# Shaping a minibinder for ribosomal protein eL20

The target is a green plant protein containing a large ribosomal subunit protein eL20 domain, and the sequence shown may be just one domain of it.

Target sequence: MVTFRFHQYQVVGRALPTESDDHPKIYRMKLWATNEVRAKSKFWYFLRKLKKVKKSNGQILAINEIYEKNPTTIKNFGIWLRYQSRTGYHNMYKEYRDTTLNGAVEQMYTEMASRHRVRFPCIQIIKTATIPKALQEGNHQAVP

Starting minibinder, 63 residues: DEEFEKDVKELFEEMDEYGISEDDKEWLRSMIKKPKELGDSDEEIIITAMQTVDMMIEEKEQQ

Modelled complex:
């Protein structure tokens, strides 16, 4: 139903081989985007900005949407986000316990709507990660 | 390693040029530190940082 939600993609690509470089470096990125087309566009944008590819075309070797592989284990997910409110732009890092990344992201959207009155189109997910116990920031929520 | 440090340095110089707040700079430092502890590659870290800086600059230019 909601077509504007962000999904995580792994994008793999490289510059086209040339006579001077017939083994160009393969780059891999995890990117949040609303669809594959946006994910590919972000991939090339950042590689060009880092001067890792020239103006010439590159090739996408793979692109896949990332899903949780083991949804039966509760994990702690960290989410880095930036959002627009009535007062400006804000950065936020939150941790959520869930069996899937998508579940953690849904918890984040629900919390932002209820506590900050921020609709999901005003939220940019910058990064997510599964946080092991040794690196958790102490925002433990009791899980029954 | 040297390339990563140069890329990070250039990002902070870019933030200075646009007058990005100290709060946003501290946020960017945390976006480098925590993911590095998690084992993210230098490329993943710098791409995430660049995306964040681009958002900050676009917002500043709209004011």
């Amino acid at each position: 139903m909601v077509t504007f939600r962000f999904h995580q993609y792994q994008v793999v690509g490289r510059a086209l081989p040339t006579e001077s470089d017939d083994h160009p470096k393969i780059y891999r990125m995890k990117l949040w985007a609303t669809n594959e087309v946006r994910a590919k566009s972000k991939f090339w944008y950042f590689l060009r900005k880092l001067k890792k590819v020239k103006k010439s075309n590159g090739q996408i070797l793979a692109i896949n949407e990332i899903y949780e592989k083991n949804p039966t284990t509760i994990k702690n997910f960290g989410i880095w986000l930036r959002y627009q409110s009535r007062t400006g732009y804000h950065n936020m890092y939150k941790e959520y316990r869930d069996t899937t990344l998508n579940g953690a992201v849904e918890q984040m959207y629900t919390e932002m709507a209820s506590r900050h009155r921020v609709r999901f189109p005003c939220i940019q997910i910058i990064k997510t990660a599964t946080i092991p116990k040794a690196l958790q920031e102490g925002n433990h929520q009791a899980v029954p | 390693d040297e390339e990563f440090e140069k890329d990070v340095k250039e990002l902070f110089e870019e933030m200075d040029e646009y007058g990005i707040s100290e709060d946003d700079k501290e946020w960017l430092r945390s976006m480098i530190k925590k993911p590095k502890e998690l084992g993210d590659s230098d490329e993943e870290i710098i791409i995430t940082a660049m995306q964040t800086v681009d958002m900050m600059i676009e917002e500043k230019e709209q004011q």

The site spans a target helix bearing Tyr45, Phe46, Lys49 and Leu50, and strands bearing Trp80, Arg82, Ile126 and Lys127. The binder meets this mixture of hydrophobic and positively charged side chains mainly with its second and third helices.

All structures and binding changes here are computed, and none has been confirmed by measurement. Each variant mutates the working design, the best binder so far, and is compared with it.

## 1. Met55Thr + Met56Asp

Binder Met55 rests against target Arg82, Gln124 and Ile126, while its neighbour Met56 grazes Arg82. What happens when both become shorter and polar?

Prediction: The variant is expected to bind much more weakly. No reliable bound arrangement emerges. Lost hydrophobic packing is a plausible cause, though neither mutation is tested alone.

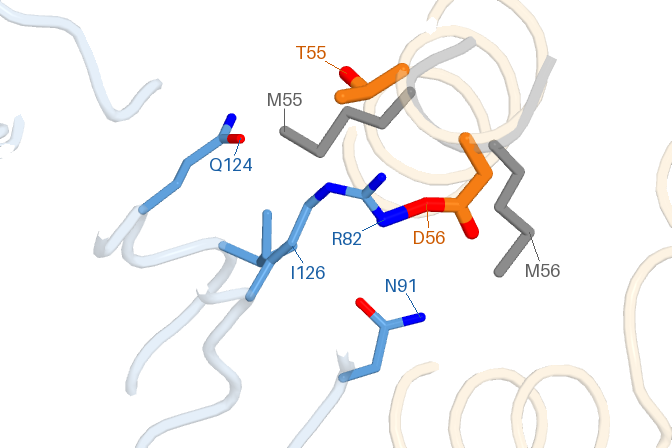
Met55Thr + Met56Asp near target Arg82, Gln124 and Ile126, with old side chains gray, new ones orange and target residues blue. Throughout, dashed lines are the polar contacts of just the one model drawn; some don't hold up in repeat predictions, and the text doesn't count them.

## 2. Met50Val + Met56Ile

Binder Met50 lies against target Phe46, Lys49 and Leu50, and binder Met56 just reaches target Arg82. Do branched hydrophobic residues make a difference?

Prediction: Computed binding is about the same, so the starting design stays. Val50 gives up target Leu50, while Ile56 settles against target Arg82. The loss and gain may cancel.

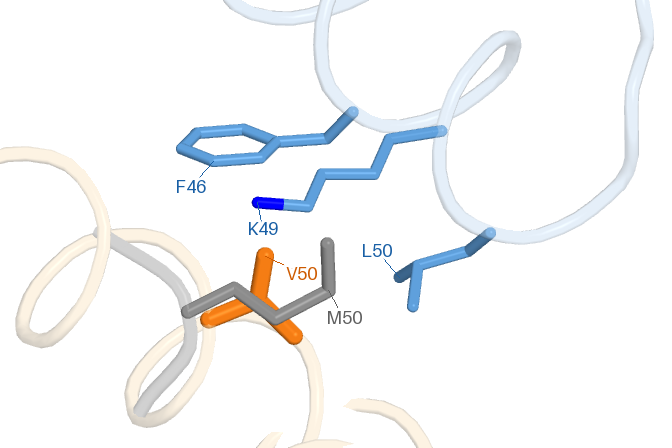
Met50Val beside target Phe46, Lys49 and Leu50.

## 3. Ile46Trp + Glu59Met

In helix 3, binder Ile46 touches target Leu50. Binder Glu59 touches target Tyr89 and forms a salt bridge with Arg82. What follows from enlarging one and neutralizing the other?

Prediction: Much weaker binding is predicted, and the binder cannot be placed with confidence. Tryptophan may crowd the target helix, and methionine cannot keep the salt bridge; either could contribute.

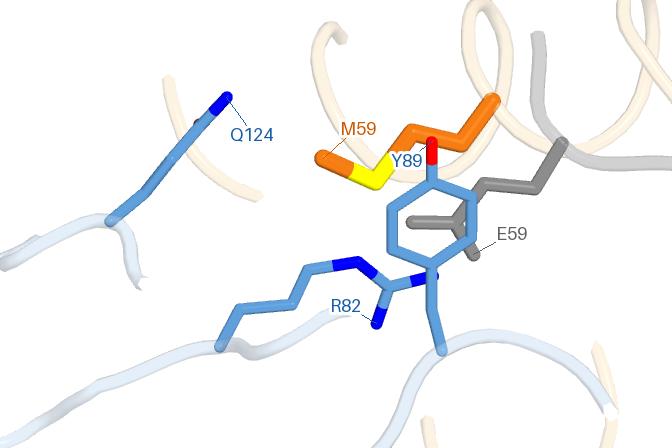
Glu59Met near target Arg82, Tyr89 and Gln124.

## 4. Asp40Glu + Glu44Leu

Binder Asp40, in a loop, pairs with target Lys127, while binder Glu44 brushes target Lys30. How does the binder fare with one acid lengthened and the other removed?

Prediction: It is predicted to bind far more weakly. Without a dependable bound structure, contacts cannot explain why. Losing a negative charge near a basic surface is one possibility.

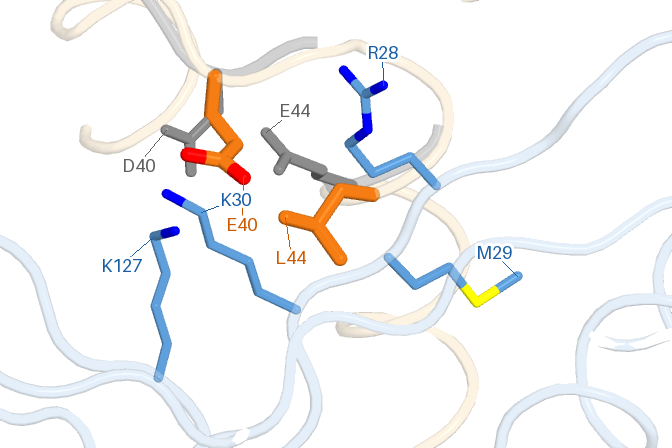
Asp40Glu + Glu44Leu laid onto the earlier design's pose, near target Lys30 and Lys127.

## 5. Leu38Trp + Glu44Tyr

Binder Leu38, in helix 2, nestles against target Ile131, Pro132 and Leu135, and binder Glu44 skims target Lys30. What do two aromatic rings do here?

Prediction: Modelled binding is far weaker, with no trustworthy placement. Tryptophan may be too large for the leucine's patch. Glu44 is also lost, as in variant 4, so it might matter despite its faint contact.

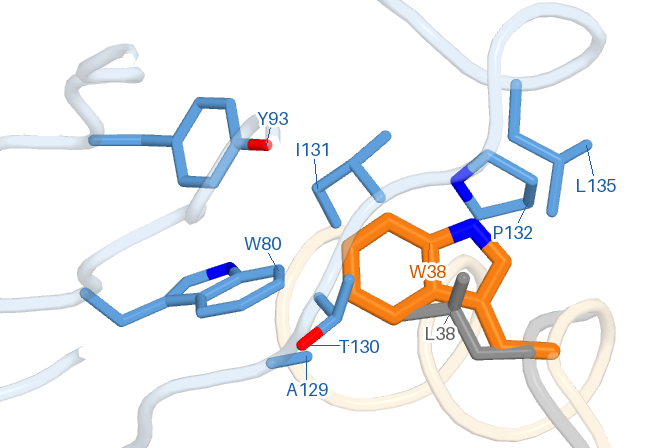
Leu38Trp laid onto the earlier design's pose, near target Ile131, Pro132 and Leu135.

## 6. Pro35Leu + Thr48Ser + Met50Leu

Binder Pro35 and Thr48 both lean on target Lys127, and binder Met50 covers target Phe46, Lys49 and Leu50. Which way does changing all three move binding?

Prediction: This variant is predicted to bind more tightly and becomes the working design. Leu35 adds contact with target Trp80, Ser48 only grazes target Ile126 and Lys127, and binder Leu50 keeps methionine's partners. Binder Leu38 now reaches target Trp80 and binder Thr52 reaches target Ile126, although binder Trp27 loses its hydrogen bond to target Asn91. Broader hydrophobic packing and removal of a helical proline may both help, but no mutation earns sole credit.

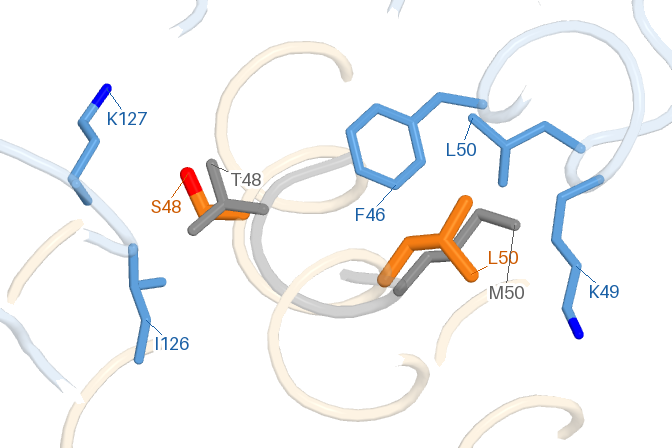
Met50Leu + Thr48Ser with target Phe46, Lys49, Leu50, Ile126 and Lys127.

## 7. Glu37Phe + Leu50Phe + Met55Trp

Binder Glu37 lightly touches target Leu135, binder Leu50 sits on the target's Phe46 helix, and binder Met55 meets target Arg82, Gln124 and Ile126. How are three aromatics received?

Prediction: The binder is expected to hold much more weakly. Phe37 gains packing against target Leu135, but Phe50 trades target Leu50 for Tyr45, and Trp55 loses target Arg82. The rigid rings on helix 3 may fit less well than aliphatic chains.

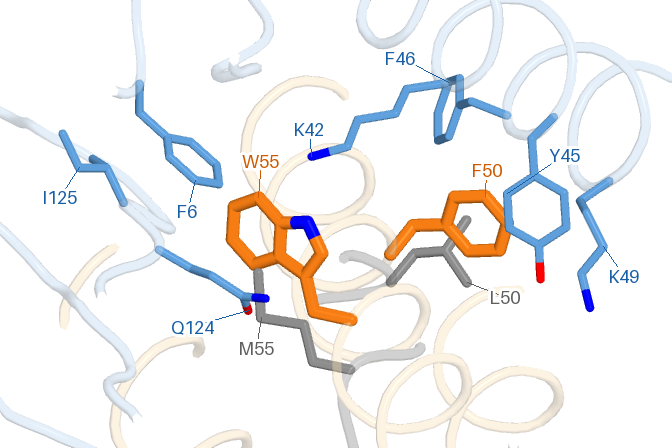
Met55Trp + Leu50Phe near target Tyr45, Phe46, Lys49 and Gln124.

## 8. Asp40Asn + Ile47Lys

Binder Asp40 makes a salt bridge to target Lys127, and binder Ile47 rests on target Met29. What if the binder becomes more positive at both places?

Prediction: Predicted binding weakens sharply. Asn40 keeps only a hydrogen bond to target Lys127, and Lys47 hardly reaches target Arg28 and Met29. Salt bridges to target Lys49 and Lys52 also disappear. This basic site probably disfavors the charge shift, and lost packing may add to the cost.

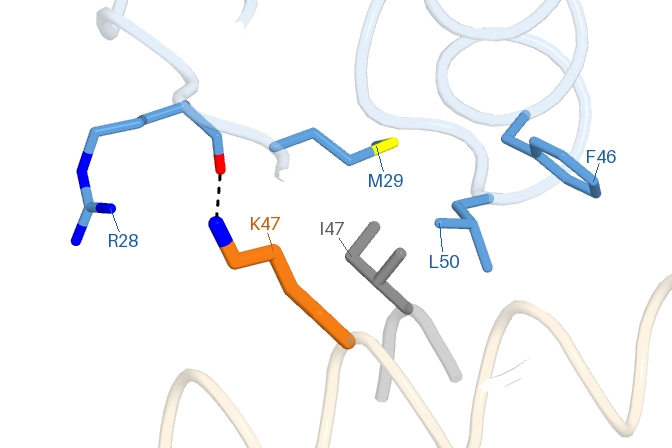
Ile47Lys near target Arg28, Met29 and Phe46.

## 9. Asp40Glu + Glu58Lys

Binder Asp40 pairs with target Lys127, whereas binder Glu58 has no lasting target contact. What comes of a longer acid together with a charge reversal?

Prediction: Tighter binding is predicted, and both mutations join the working design. Glu40 keeps the salt bridge and also lies against target Lys127, while Lys58 brushes target Tyr45. Binder Asp54 gains a salt bridge to target Lys49, and binder Met56 meets target Arg82. Glutamate's extra reach may help. Its acceptance here also points suspicion at Glu44Leu in variant 4, although the backgrounds differ.

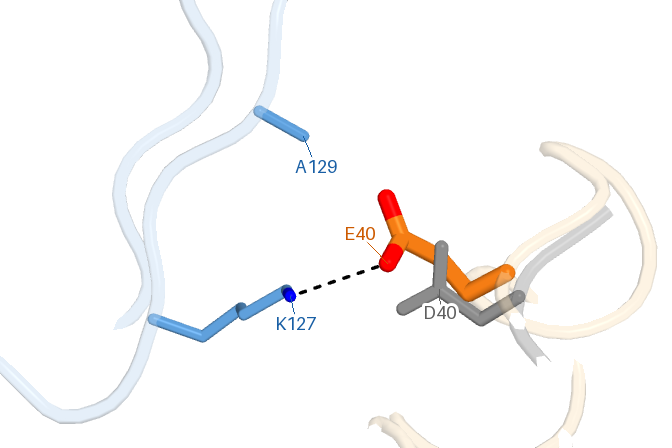
Asp40Glu beside target Lys127 and Ala129.

## 10. Trp27Ile + Leu50Tyr

Binder Trp27 spreads across target Trp80, Asn91, Met92 and Ile126, and binder Leu50 contacts target Phe46, Lys49 and Leu50. What if helix 2 loses a ring while helix 3 gains one?

Prediction: The variant is modelled to bind far more weakly. Ile27 retains only target Asn91. Tyr50 keeps its neighbours and hydrogen-bonds to target Lys49, but that lysine loses its salt bridge with binder Asp54. The new bond apparently cannot repay these losses.

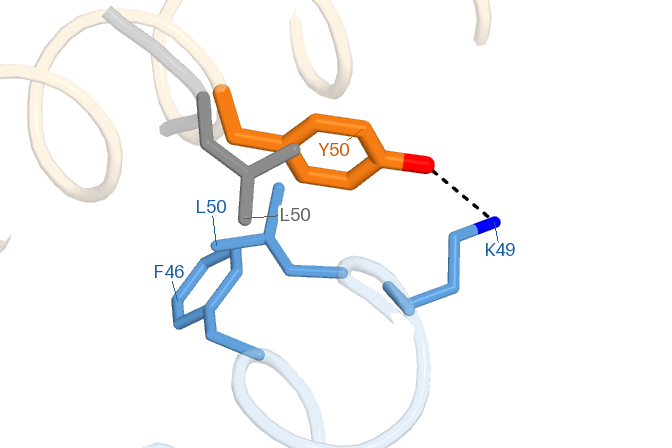
Leu50Tyr against target Phe46, Lys49 and Leu50.

## 11. Leu35Phe + Met55Phe

Binder Leu35 touches target Trp80 and Lys127, and binder Met55 touches target Arg82, Gln124 and Ile126. How does phenylalanine serve at both?

Prediction: Binding is computed to be much weaker. Phe35 keeps the same partners, while Phe55 loses target Arg82 and binder Trp27 shifts from target Ile126 to Tyr93. Added bulk may disturb the fit, despite a new hydrogen bond from binder Gln51 to the backbone of target Ile125.

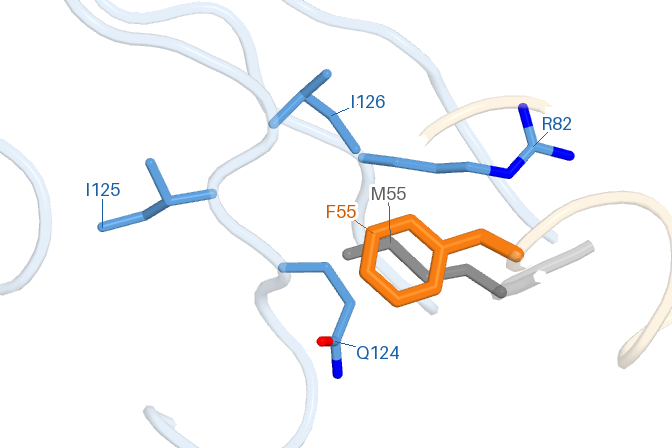
Met55Phe near target Arg82, Gln124, Ile125 and Ile126.

## 12. Gln51Met + Met55Leu

Binder Gln51 lies on target Phe46, and binder Met55 still spans target Arg82, Gln124 and Ile126. What do methionine and leucine bring?

Prediction: The pair is predicted to bind more tightly and is carried forward. Met51 stays on target Phe46, and Leu55 keeps target Arg82 and Gln124 without Ile126. No new partner explains the gain, though a nonpolar side chain may suit the phenyl ring better than an amide, which is costly to shield from water.

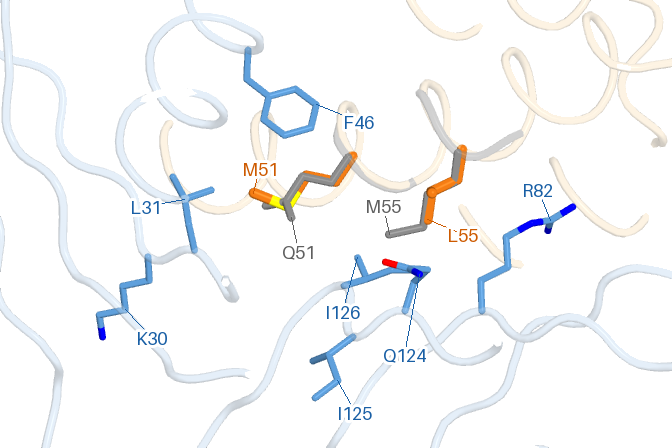
Met55Leu + Gln51Met with target Phe46, Arg82 and Gln124.

## 13. Glu13Asp + Ser30Glu

Neither binder Glu13, in helix 1, nor Ser30, in helix 2, holds a steady target contact. Does shortening one acid and adding another matter?

Prediction: Expected binding is essentially unchanged, and the working design stays. Neither new residue engages the target, which probably explains the result. Binder Lys34 loses its salt bridge to target Glu137 at no evident cost.

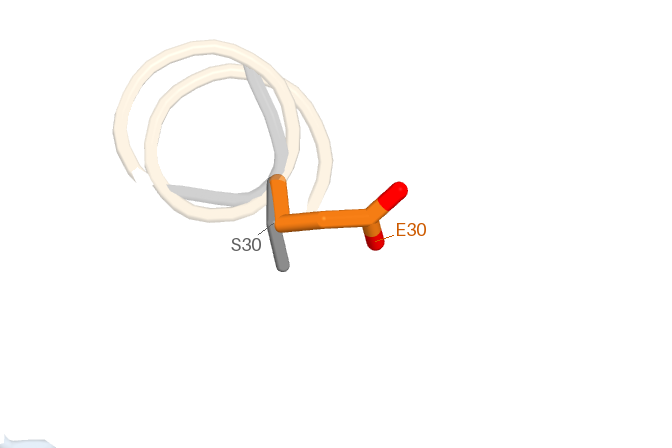
Ser30Glu, with no target residue close enough to be drawn.

## 14. Leu55Phe + Lys58Met

Binder Leu55 contacts target Arg82 and Gln124, and binder Lys58 now hydrogen-bonds to target Tyr45. What happens with a ring at one and a neutral chain at the other?

Prediction: This variant is predicted to bind more weakly. Met58 loses hold of the target. Phe55 keeps both partners, so losing target Arg82 cannot be a general explanation for the results with rings here. Their shape, or the missing hydrogen bond, may be responsible.

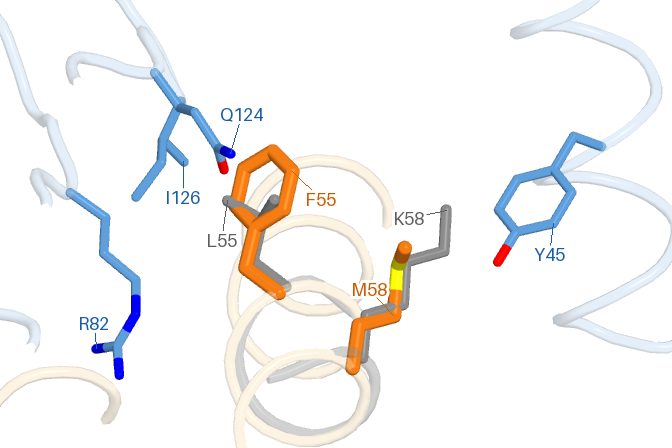
Leu55Phe + Lys58Met near target Tyr45, Arg82 and Gln124.

## 15. Lys6Arg + Glu37Leu

Binder Lys6 has no regular target partner, and binder Glu37 skims target Leu135. Do arginine and leucine shift the balance?

Prediction: Modelled binding stays about level, and neither mutation is kept. Arg6 finds no partner and Leu37 still only skims target Leu135, suggesting that both positions are peripheral.

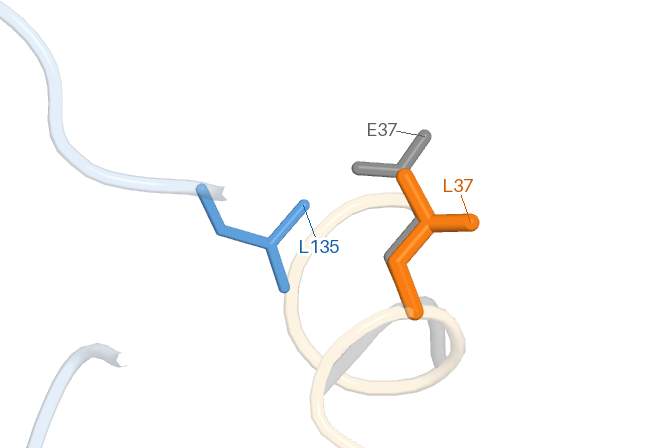
Glu37Leu beside target Leu135.

## 16. Glu37Leu + Ile47Leu

Binder Glu37 just reaches target Leu135, while binder Ile47 sits on target Met29. What does leucine at both positions do?

Prediction: No appreciable change in binding is predicted, so the working design stands. Leu37 now rests against target Leu135, and Leu47 adds target Leu31 and Phe46. More contacts need not mean tighter predicted binding.

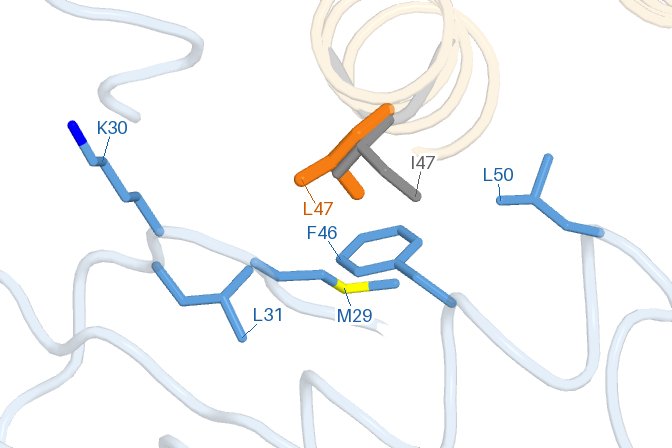
Ile47Leu among target Met29, Leu31 and Phe46.

## 17. Asp42Asn + Ile47Leu

Binder Asp42, early in helix 3, lacks a stable target contact, and binder Ile47 touches target Met29. What if the leucine swap accompanies neutralizing this acid?

Prediction: The variant is expected to bind about equally well and is set aside. Asn42 stays unengaged, Leu47 adds target Phe46, and binder Glu43 loses its salt bridge to target Lys25. These changes may be minor or may offset each other.

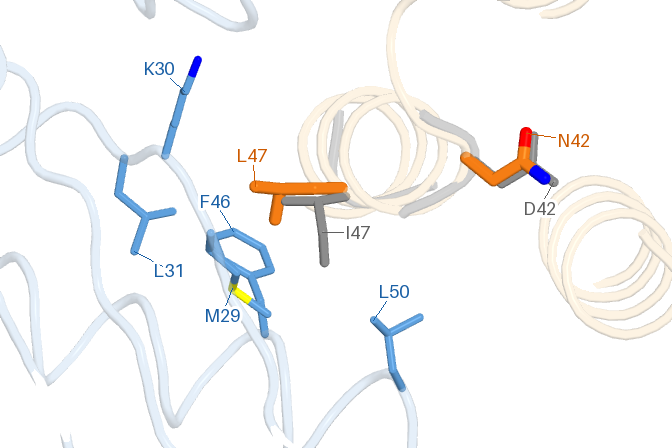
Ile47Leu + Asp42Asn with target Met29, Leu31 and Phe46.

## 18. Asp7Trp + Leu50Phe

Binder Asp7, in helix 1, pairs with target Lys52, and binder Leu50 meets target Phe46, Lys49 and Leu50. How do aromatic replacements compare?

Prediction: Weaker binding is predicted. Trp7 reaches target Leu50, which Phe50 no longer touches. Target Lys52 loses its salt bridges with binder Asp7 and Glu3, and bridges to target Lys25 and Glu137 also break. The new packing probably cannot replace those charge pairs.

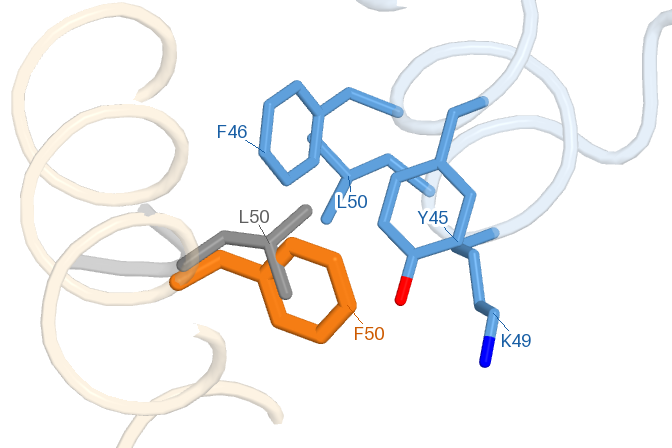
Leu50Phe near target Tyr45, Phe46, Lys49 and Leu50.

## 19. Glu13Asp + Ile47Leu

Binder Glu13 makes no persistent target contact, and binder Ile47 lies against target Met29. What do two conservative swaps produce?

Prediction: Computed binding is much the same, and neither is adopted. Asp13 remains free of the target, while Leu47 again adds target Leu31 and Phe46. Isoleucine and leucine appear interchangeable here.

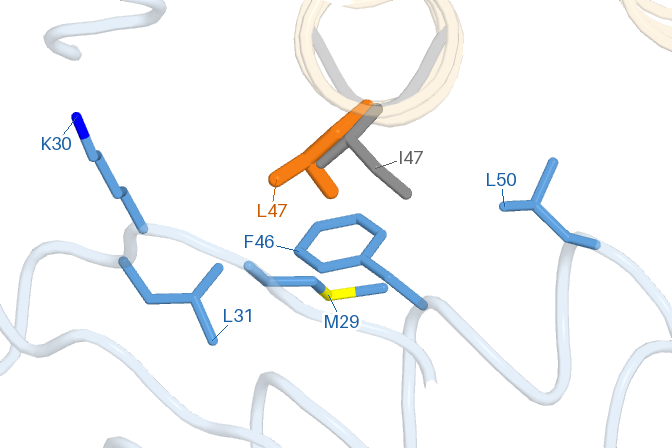
Ile47Leu beside target Met29, Leu31 and Phe46.

## What this target wants from a binder

The best design overall is variant 12, predicted to bind far more tightly than the start. It carries Pro35Leu + Asp40Glu + Thr48Ser + Met50Leu + Gln51Met + Met55Leu + Glu58Lys.

Final sequence: DEEFEKDVKELFEEMDEYGISEDDKEWLRSMIKKLKELGESDEEIIISALMTVDLMIKEKEQQ

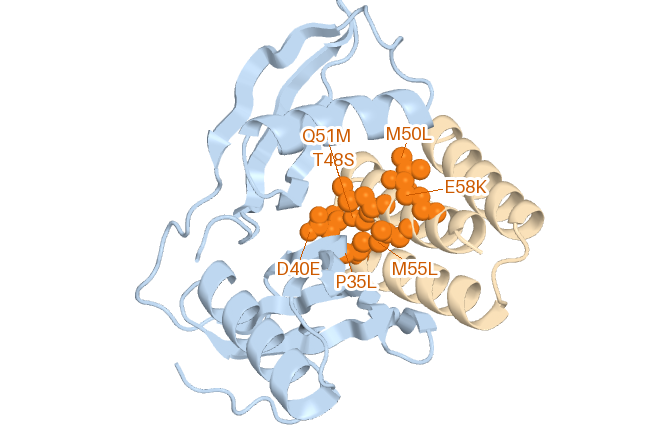
The final complex, with the target pale blue, the binder pale orange and side chains that differ from the start as orange spheres.

The predictions favor a hydrophobic centre. On helix 2, binder Trp27, Met31 and Leu35 gather around target Trp80, and binder Leu38 covers target Ile131, Pro132 and Leu135. On helix 3, medium-sized nonpolar chains are preferred: isoleucine or leucine at 47 against target Met29, binder Leu50 and Met51 against target Phe46, and binder Leu55 against target Arg82 and Gln124.

Around that centre, they favor acids facing the target's positive charges. Binder Glu3 and Asp7 pair with target Lys52, binder Glu40 with target Lys127, binder Asp54 with target Lys49, and binder Asp24 and Glu59 with target Arg82. Binder Lys58 adds a hydrogen bond to target Tyr45.

Because the mutations come in groups, individual warnings remain inferences. The predictions disfavor aromatic residues at binder positions 50 and 55 most consistently. With less evidence, they also argue against large rings at 35, 38 and 46, lysine at 47, shrinking Trp27, and removing the acids at 7, 40, 44 and 59.